# Editing a minibinder against a Labrys invasion associated locus B family protein

The target is an invasion associated locus B family protein from Labrys, possibly a single domain of it: MTPFCREESMLKTSLSLAFALLVSAAQAQTQAQDAAPAKSPLPGGASSIQESYEDWRVLCNVVNNAKQCAIQQVQSDTKTGQRVLAVELNPRADGGTSGNLVMPFGLQFDAGVSLALDAGTNGKPLNYKTCIPAGCLVPLALDANTITALKAGKELKLTAKSVDDGVKPLVFTVSLKGFGPALDRATAILK

The starting binder has 65 residues: MKELALYQLAEGHFVSLYKMDDYYMVDDYLKDDKGVMILKITPLKPGISEDTAREQFLELVEEAN

A model of the two together, with the target as the first chain:
């Protein structure tokens, strides 16, 4: 065994031996070969990415050496710039997603939020979980069959109820334009 | 002008892909709290598809990183 560092040890290691420890600059260069990740595992070696697919955005970063990705749609009031609504979904390995709706303040919690695809009927109301400064969260867990339907759809309607008595239900429209490509991209990056 | 991608390579170092009216453009730049310093602007060949522009963008990101 003698590629050099240990002495030579015996002879010395002496002598040529010498070898190993003796050329500081060369040793530094020789030993600086551990694969310190010069690049992240994300595309292009980027430490974080955003990509836009029509009305949806892919967001990925690295946390604890693991890739994380979400797809997101954010709707804002064009006059004030304030967020009105957001949807954030994370791909699951089973082909579904998990995530949250971020609903505006001022909605009746007891009414929940009902979802309808295109001209379909409303599903069972989903419950609010909590509110944060960005809005009130409604957890989502969408199975693979639902995701397949959303990829073929045009819009997802969210029906909620304002705290104002006597006001018609409020309907928020989430565009599905770019949903499929965004989700497919996020899924591919995570593989 | 629409931003199709924003990649962060390191603290303060970004590469972006933009869709212009009739071509795509890649912008490689440094940004801090004082401003933006452009390192390189690469207009892509007119008439290519968005998918091709995204592929060329990734090549430019790899060159910049």
């Amino acid at each position: 065994m003698t590629p050099f560092c240990r002495e030579e040890s015996m002879l010395k290691t002496s002598l040529s031996l010498a070898f190993a420890l003796l050329v500081s600059a060369a040793q530094a260069q020789t030993q600086a070969q551990d694969a310190a990740p010069a690049k992240s595992p994300l595309p292009g070696g980027a430490s974080s990415i955003q990509e836009s697919y029509e009305d949806w955005r892919v967001l990925c970063n690295v946390v604890n050496n693991a890739k994380q990705c979400a797809i997101q749609q954010v709707q804002s009031d064009t006059k004030t710039g304030q967020r009105v609504l957001a949807v954030e979904l994370n791909p699951r390995a089973d082909g579904g997603t998990s995530g949250n709706l971020v609903m505006p303040f001022g909605l009746q919690f007891d009414a929940g939020v009902s979802l309808a695809l295109d001209a379909g009927t409303n599903g069972k109301p989903l419950n609010y979980k909590t509110c944060i400064p960005a809005g009130c969260l409604v957890p989502l867990a969408l199975d693979a069959n639902t995701i397949t339907a959303l990829k073929a759809g045009k819009e997802l309607k969210l029906t909620a109820k304002s705290v104002d008595d006597g006001v018609k239900p409020l309907v928020f429209t989430v565009s599905l334009k770019g949903f499929g490509p965004a989700l497919d991209r996020a899924t591919a990056i995570l593989k | 002008m629409k931003e199709l991608a924003l990649y962060q390579l390191a603290e303060g170092h970004f590469v972006s892909l933009y869709k212009m009216d009739d071509y795509y453009m890649v912008d490689d730049y440094l940004k801090d709290d004082k401003g933006v310093m452009i390192l390189k602007i690469t207009p892509l060949k007119p008439g290519i598809s968005e998918d091709t522009a995204r592929e060329q963008f990734l090549e430019l990101v790899e060159e910049a990183n």

The site centres on a target strand, S47 to Y53, together with the preceding loop, P43 to A46, and R185 from a helix. The binder's first strand pairs with the target strand through backbone hydrogen bonds, while its helix and tail reach from target Y53 to the loop.

All structures and outcomes here are computed, and none has been confirmed by experiment. Each step edits the incumbent, meaning the best binder so far.

## D27A

What happens when the binder's third strand loses an aspartate? D27A is predicted to strengthen binding and gives a new incumbent. The pose shifts, but neither residue keeps in contact with the target, so the contacts do not explain the gain.

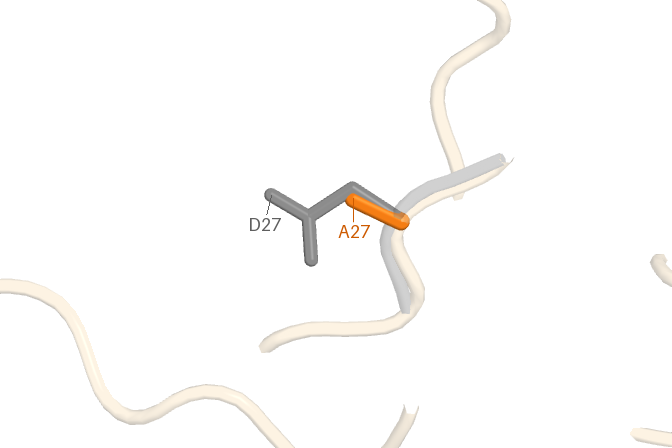
D27A, with the old side chain gray and the new one orange; target residues, blue in the close-ups, are too distant to appear here. Dashes in these pictures mark polar contacts in a single prediction; the text counts only contacts that most of the models share.

## L6K+D32Y+R54K+N65Q

How does the binder respond to L6K+D32Y+R54K+N65Q? The set is predicted to weaken binding greatly and is dropped. The binder adopts a different pose, where position 6 loses target Q50, position 54 loses S52 and Y53, and position 65 loses G44 and G45. Instead, Y32 rests against target L59 and Q65 grazes target N64. No single edit can be blamed from this step alone.

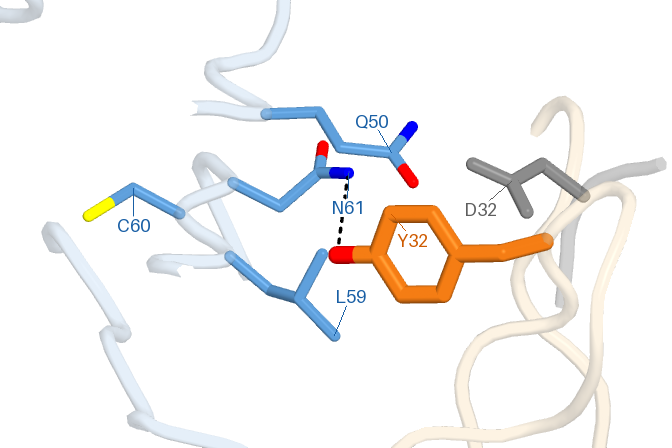
D32Y in the new pose, with target Q50, L59, C60 and N61.

## R54K

What does R54K, in the binder's helix, do alone? Predicted binding weakens sharply, and the variant cannot be placed reliably. Arginine hydrogen-bonds to the backbone of target S52 and lies against Y53. Lysine keeps the charge, so the flat, hydrogen-bonding guanidinium group is probably what matters.

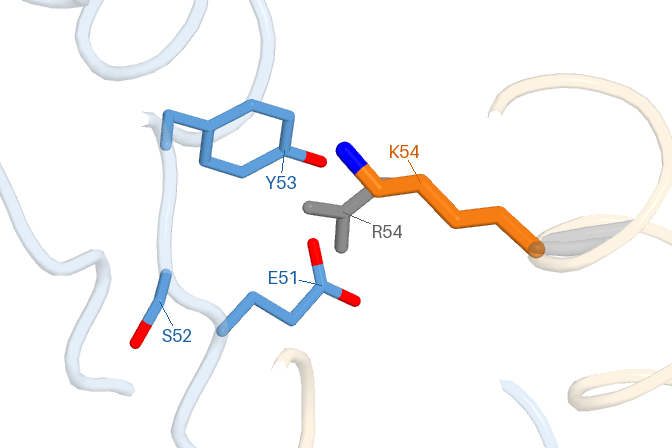
R54K laid onto the incumbent's pose, beside target E51, S52 and Y53.

## I38L

Does moving a side-chain branch in the binder's fourth strand matter? I38L is predicted to weaken binding severely, leaving the pose uncertain. I38 has no lasting target contact to lose. Its β-branched shape may support the binder's own sheet.

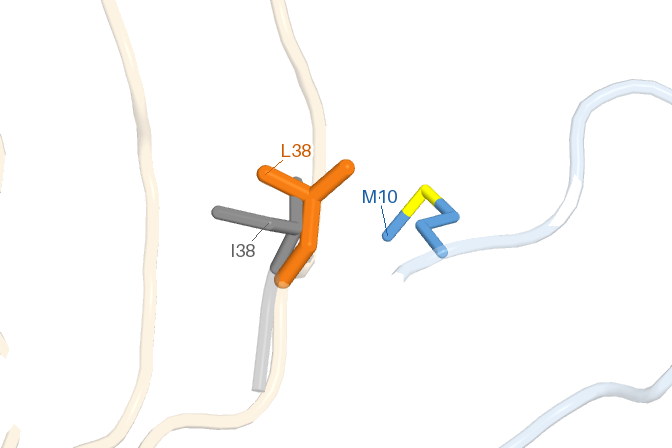
I38L laid onto the incumbent's pose, with target M10.

## N65Y

What if the binder ends in tyrosine? With N65Y, modelled binding is far weaker and no dependable pose emerges. Asparagine hydrogen-bonds to the backbone of target G44 and G45, a job that likely suits a compact amide better than a bulky ring.

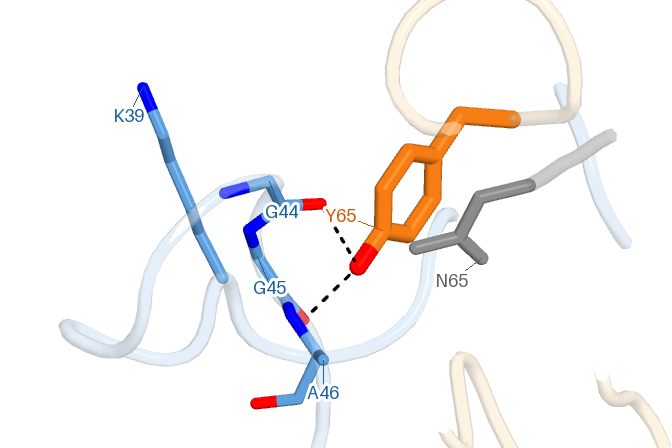
N65Y near target K39, G44, G45 and A46.

## L4V+Y7W+D32E+K34F

Where does L4V+Y7W+D32E+K34F lead? It is predicted to weaken binding. V4 keeps the backbone pairing with target S52, and positions 32 and 34 remain outside the interface. W7 retains tyrosine's contacts with target P43, A46, I49 and E51, but loses the hydrogen bond to R185. The pose shifts, and binder E3 also loses its bond to target S52.

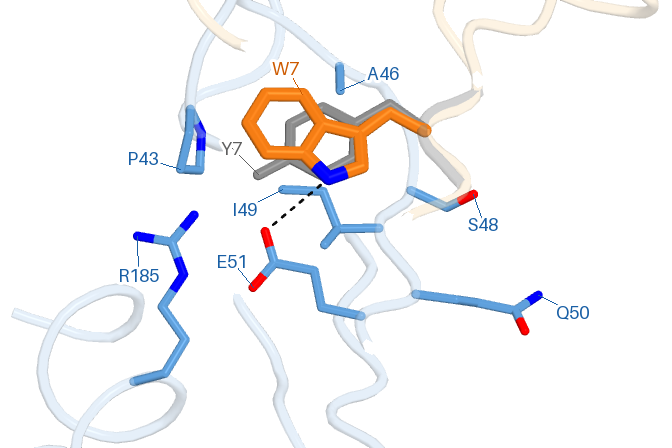
Y7W within the combined edit, among target P43, A46, I49, E51 and R185.

## Y7W

And Y7W by itself? The predicted weakening is large, with no trustworthy pose. Tyrosine's hydroxyl can hydrogen-bond to both target E51 and R185, which the larger indole probably cannot reproduce. Why the accompanying edits soften the loss in the previous step is unclear.

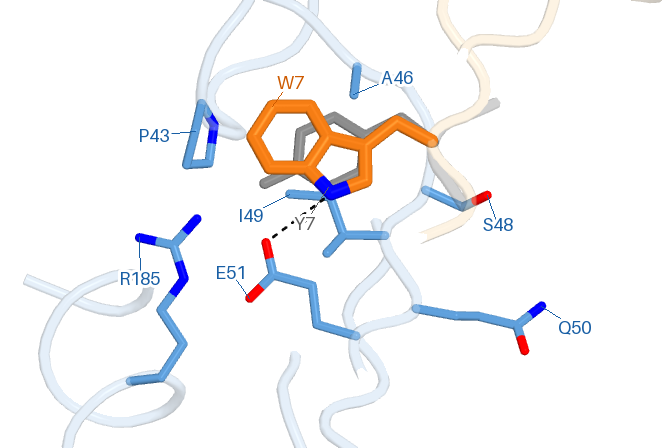
Y7W alone, with target P43, A46, I49, E51 and R185.

## L9Y

How does a ring fare further along the binder's first strand? L9Y is predicted to weaken binding greatly. Leucine sits against target A46, whereas tyrosine finds no stable partner and the binder docks differently. Space beside the target loop may be limited.

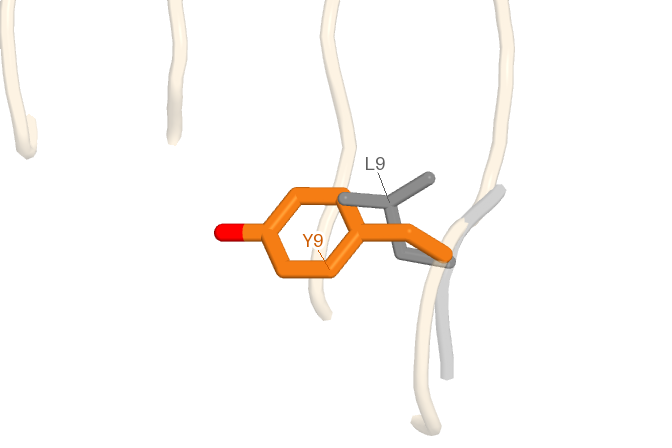
L9Y in the new pose, with no target residue near enough to draw.

## L58Y

What about the same exchange in the binder's helix? L58Y weakens predicted binding. Leucine's contact with target P43 gives way, in a shifted pose, to a hydrogen bond with E51 and contact with R185. These new interactions apparently do not repay the lost nonpolar fit.

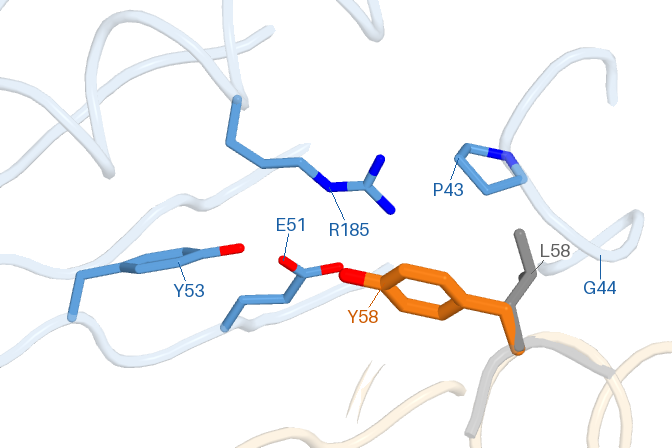
L58Y among target P43, G44, E51, Y53 and R185.

## K34A

Does trimming a lysine from a binder loop change anything? K34A leaves predicted binding about the same and is not kept. The pose shifts, but neither side chain engages the target steadily.

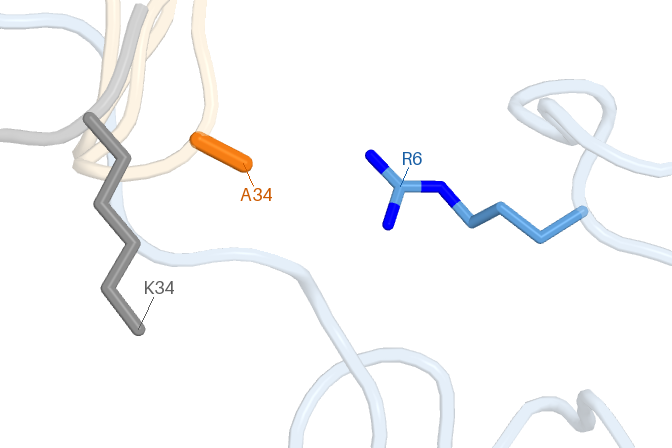
K34A, with target R6.

## M37R

What comes of adding a charge to the binder's fourth strand? M37R is predicted to strengthen binding, and it joins D27A in the incumbent. The pose adjusts, yet neither methionine nor arginine holds a target contact, so the cause remains open.

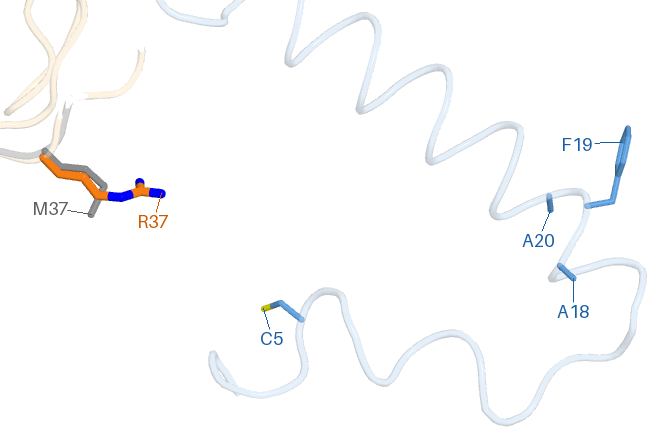
M37R, with target C5, A18, F19 and A20.

## L4M+L6G+Q8E+L58H

How does the interface take L4M+L6G+Q8E+L58H? Computed binding becomes much weaker. M4, G6 and E8 preserve the hydrogen bonds to the target strand, but glycine has no side chain to lay against target Q50. H58 leaves target P43 and only brushes E51 and R185. Binder A5 gains contact with target E51, while K2 and N65 lose their bonds to target E54 and G45, respectively. Strand pairing alone seems insufficient, though the blame cannot be divided.

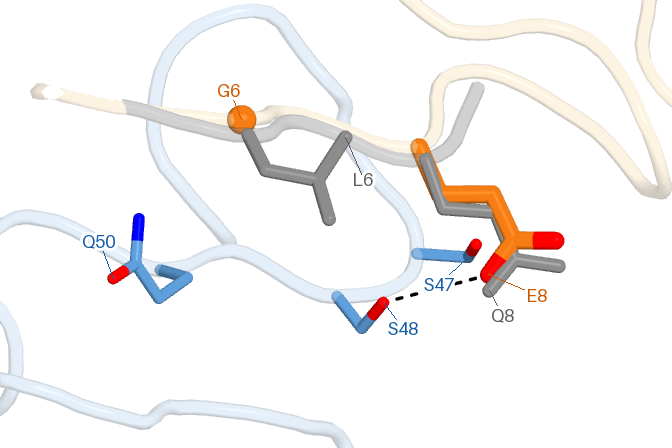
Q8E and L6G opposite target S47, S48 and Q50.

## Y7T

What does a smaller hydroxyl-bearing residue do at binder position 7? Y7T is predicted to weaken binding drastically, and the pose is unresolved. Threonine is probably too short to cover target P43, A46 and I49 or to reach E51 and R185.

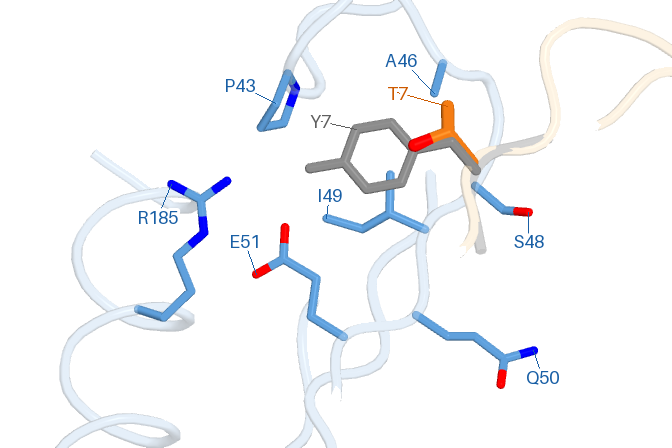
Y7T laid onto the incumbent's pose, among target P43, A46, I49, E51 and R185.

## L58F

How does a purely nonpolar ring compare with the binder's L58? L58F brings a large predicted weakening. Phenylalanine keeps target P43 and adds G44, but binder N65 loses its bond to target G45. As with tyrosine, the ring may disturb a fit that leucine allows.

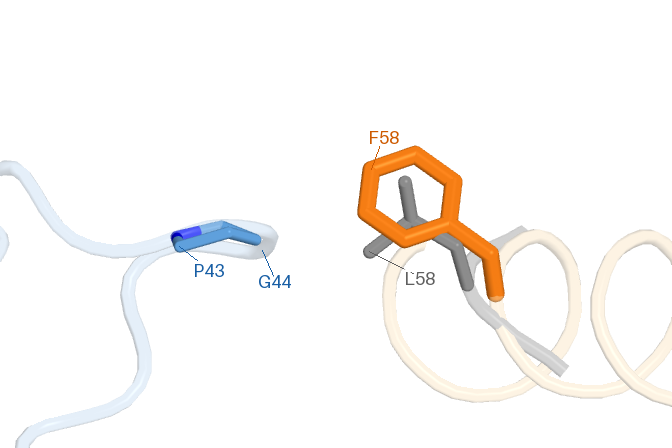
L58F beside target P43 and G44.

## Y7R

What if arginine faces the target's acidic E51? Y7R is predicted to weaken binding steeply, with no reliable placement. A salt bridge is conceivable, but target R185 could repel the new charge, and tyrosine's ring is gone. Together with tryptophan and threonine, this suggests that both ring and hydroxyl matter.

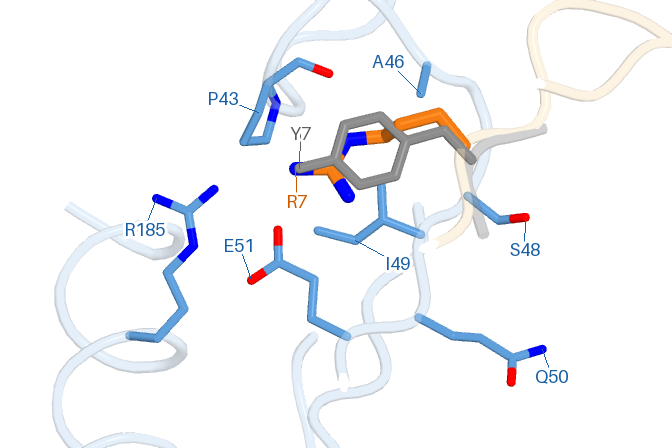
Y7R laid onto the incumbent's pose, with target P43, A46, I49, E51 and R185.

## K2G

What does glycine do near the binder's N-terminus? K2G makes predicted binding far weaker. The hydrogen bond from lysine to the backbone of target E54 disappears, and glycine's flexibility may also fray the strand.

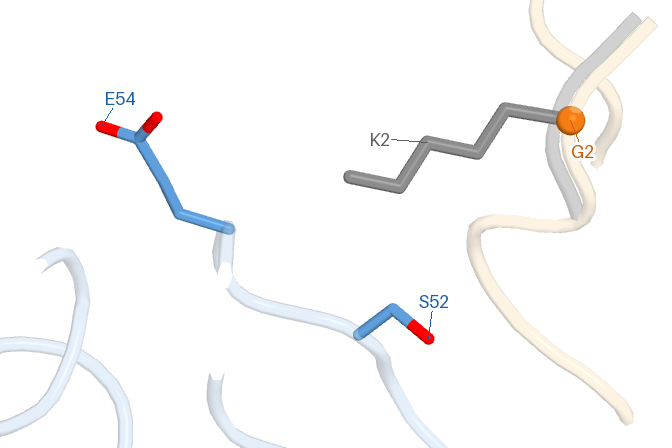
K2G near target S52 and E54.

## L6K+F14Y+M25K+S49T

What is the effect of L6K+F14Y+M25K+S49T? The set is predicted to strengthen binding, and all four edits enter the incumbent. K6 keeps the backbone pairing with target Q50 without leucine's packing, and the other positions have no persistent target contact before or after. The contacts offer no reason for the gain, and no edit earns separate credit. L6K also appeared in the much weaker set containing R54K, a reminder that a group's outcome need not apply to each member.

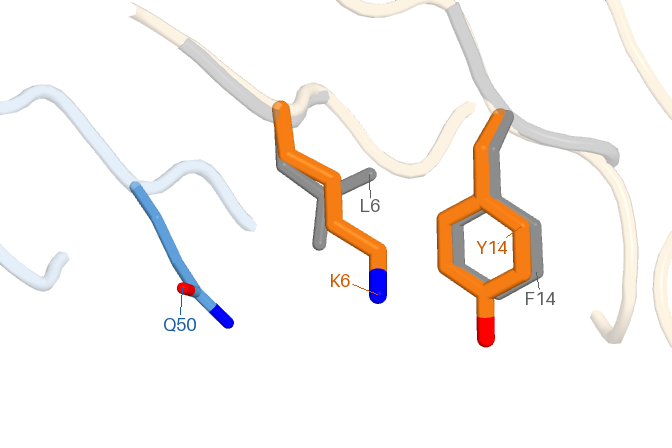
L6K and F14Y, with target Q50.

## L4R

How does a charge sit at binder position 4? L4R leaves predicted binding essentially unchanged, so the incumbent stays. Arginine pairs with the backbone of target S52 as leucine does, although binder E3 loses its bond there. This position seems to contribute mainly through its backbone.

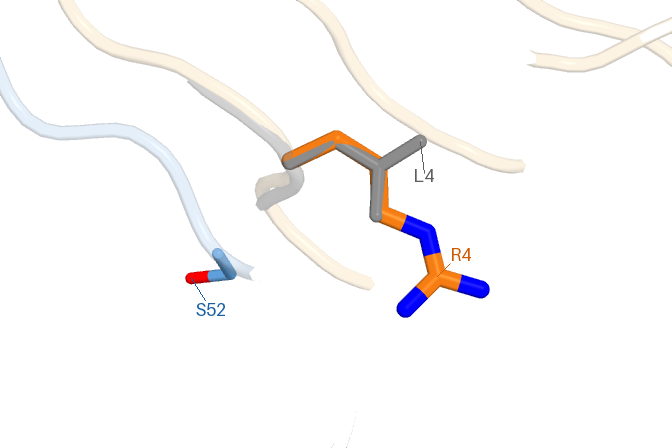
L4R beside target S52.

## The final design

The overall best carries L6K+F14Y+M25K+D27A+M37R+S49T. It has a confidently modelled interface and is predicted to bind far more strongly than the start.

Its sequence is: MKELAKYQLAEGHYVSLYKMDDYYKVADYLKDDKGVRILKITPLKPGITEDTAREQFLELVEEAN

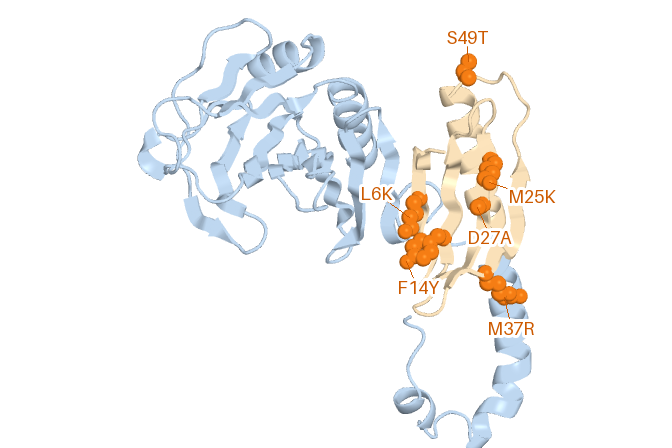
The final complex, with the target pale blue, the binder pale orange and the side chains changed from the start as orange spheres.

## What this target wants

The predictions favor a binder strand whose positions 4, 6 and 8 pair with the backbone of target S52, Q50, S48 and S47. Side chains at 4 and 6 have some freedom. Position 7 calls for tyrosine, with its ring against target P43, A46 and I49 and its hydroxyl reaching E51 and R185.

Around that strand, they favor binder K2, R54 and N65, whose polar side chains hydrogen-bond to the target backbone, and modest aliphatic residues against the target loop: L9 on A46, L58 on P43 and the untested V61 on G44.

They disfavor rings at binder positions 9, 58 and 65, glycine at 2, lysine at 54, and tryptophan, threonine or arginine at 7. Positions without steady target contacts deserve attention too: alanine at 27 and arginine at 37 strengthen predicted binding, while even the conservative I38L weakens it greatly.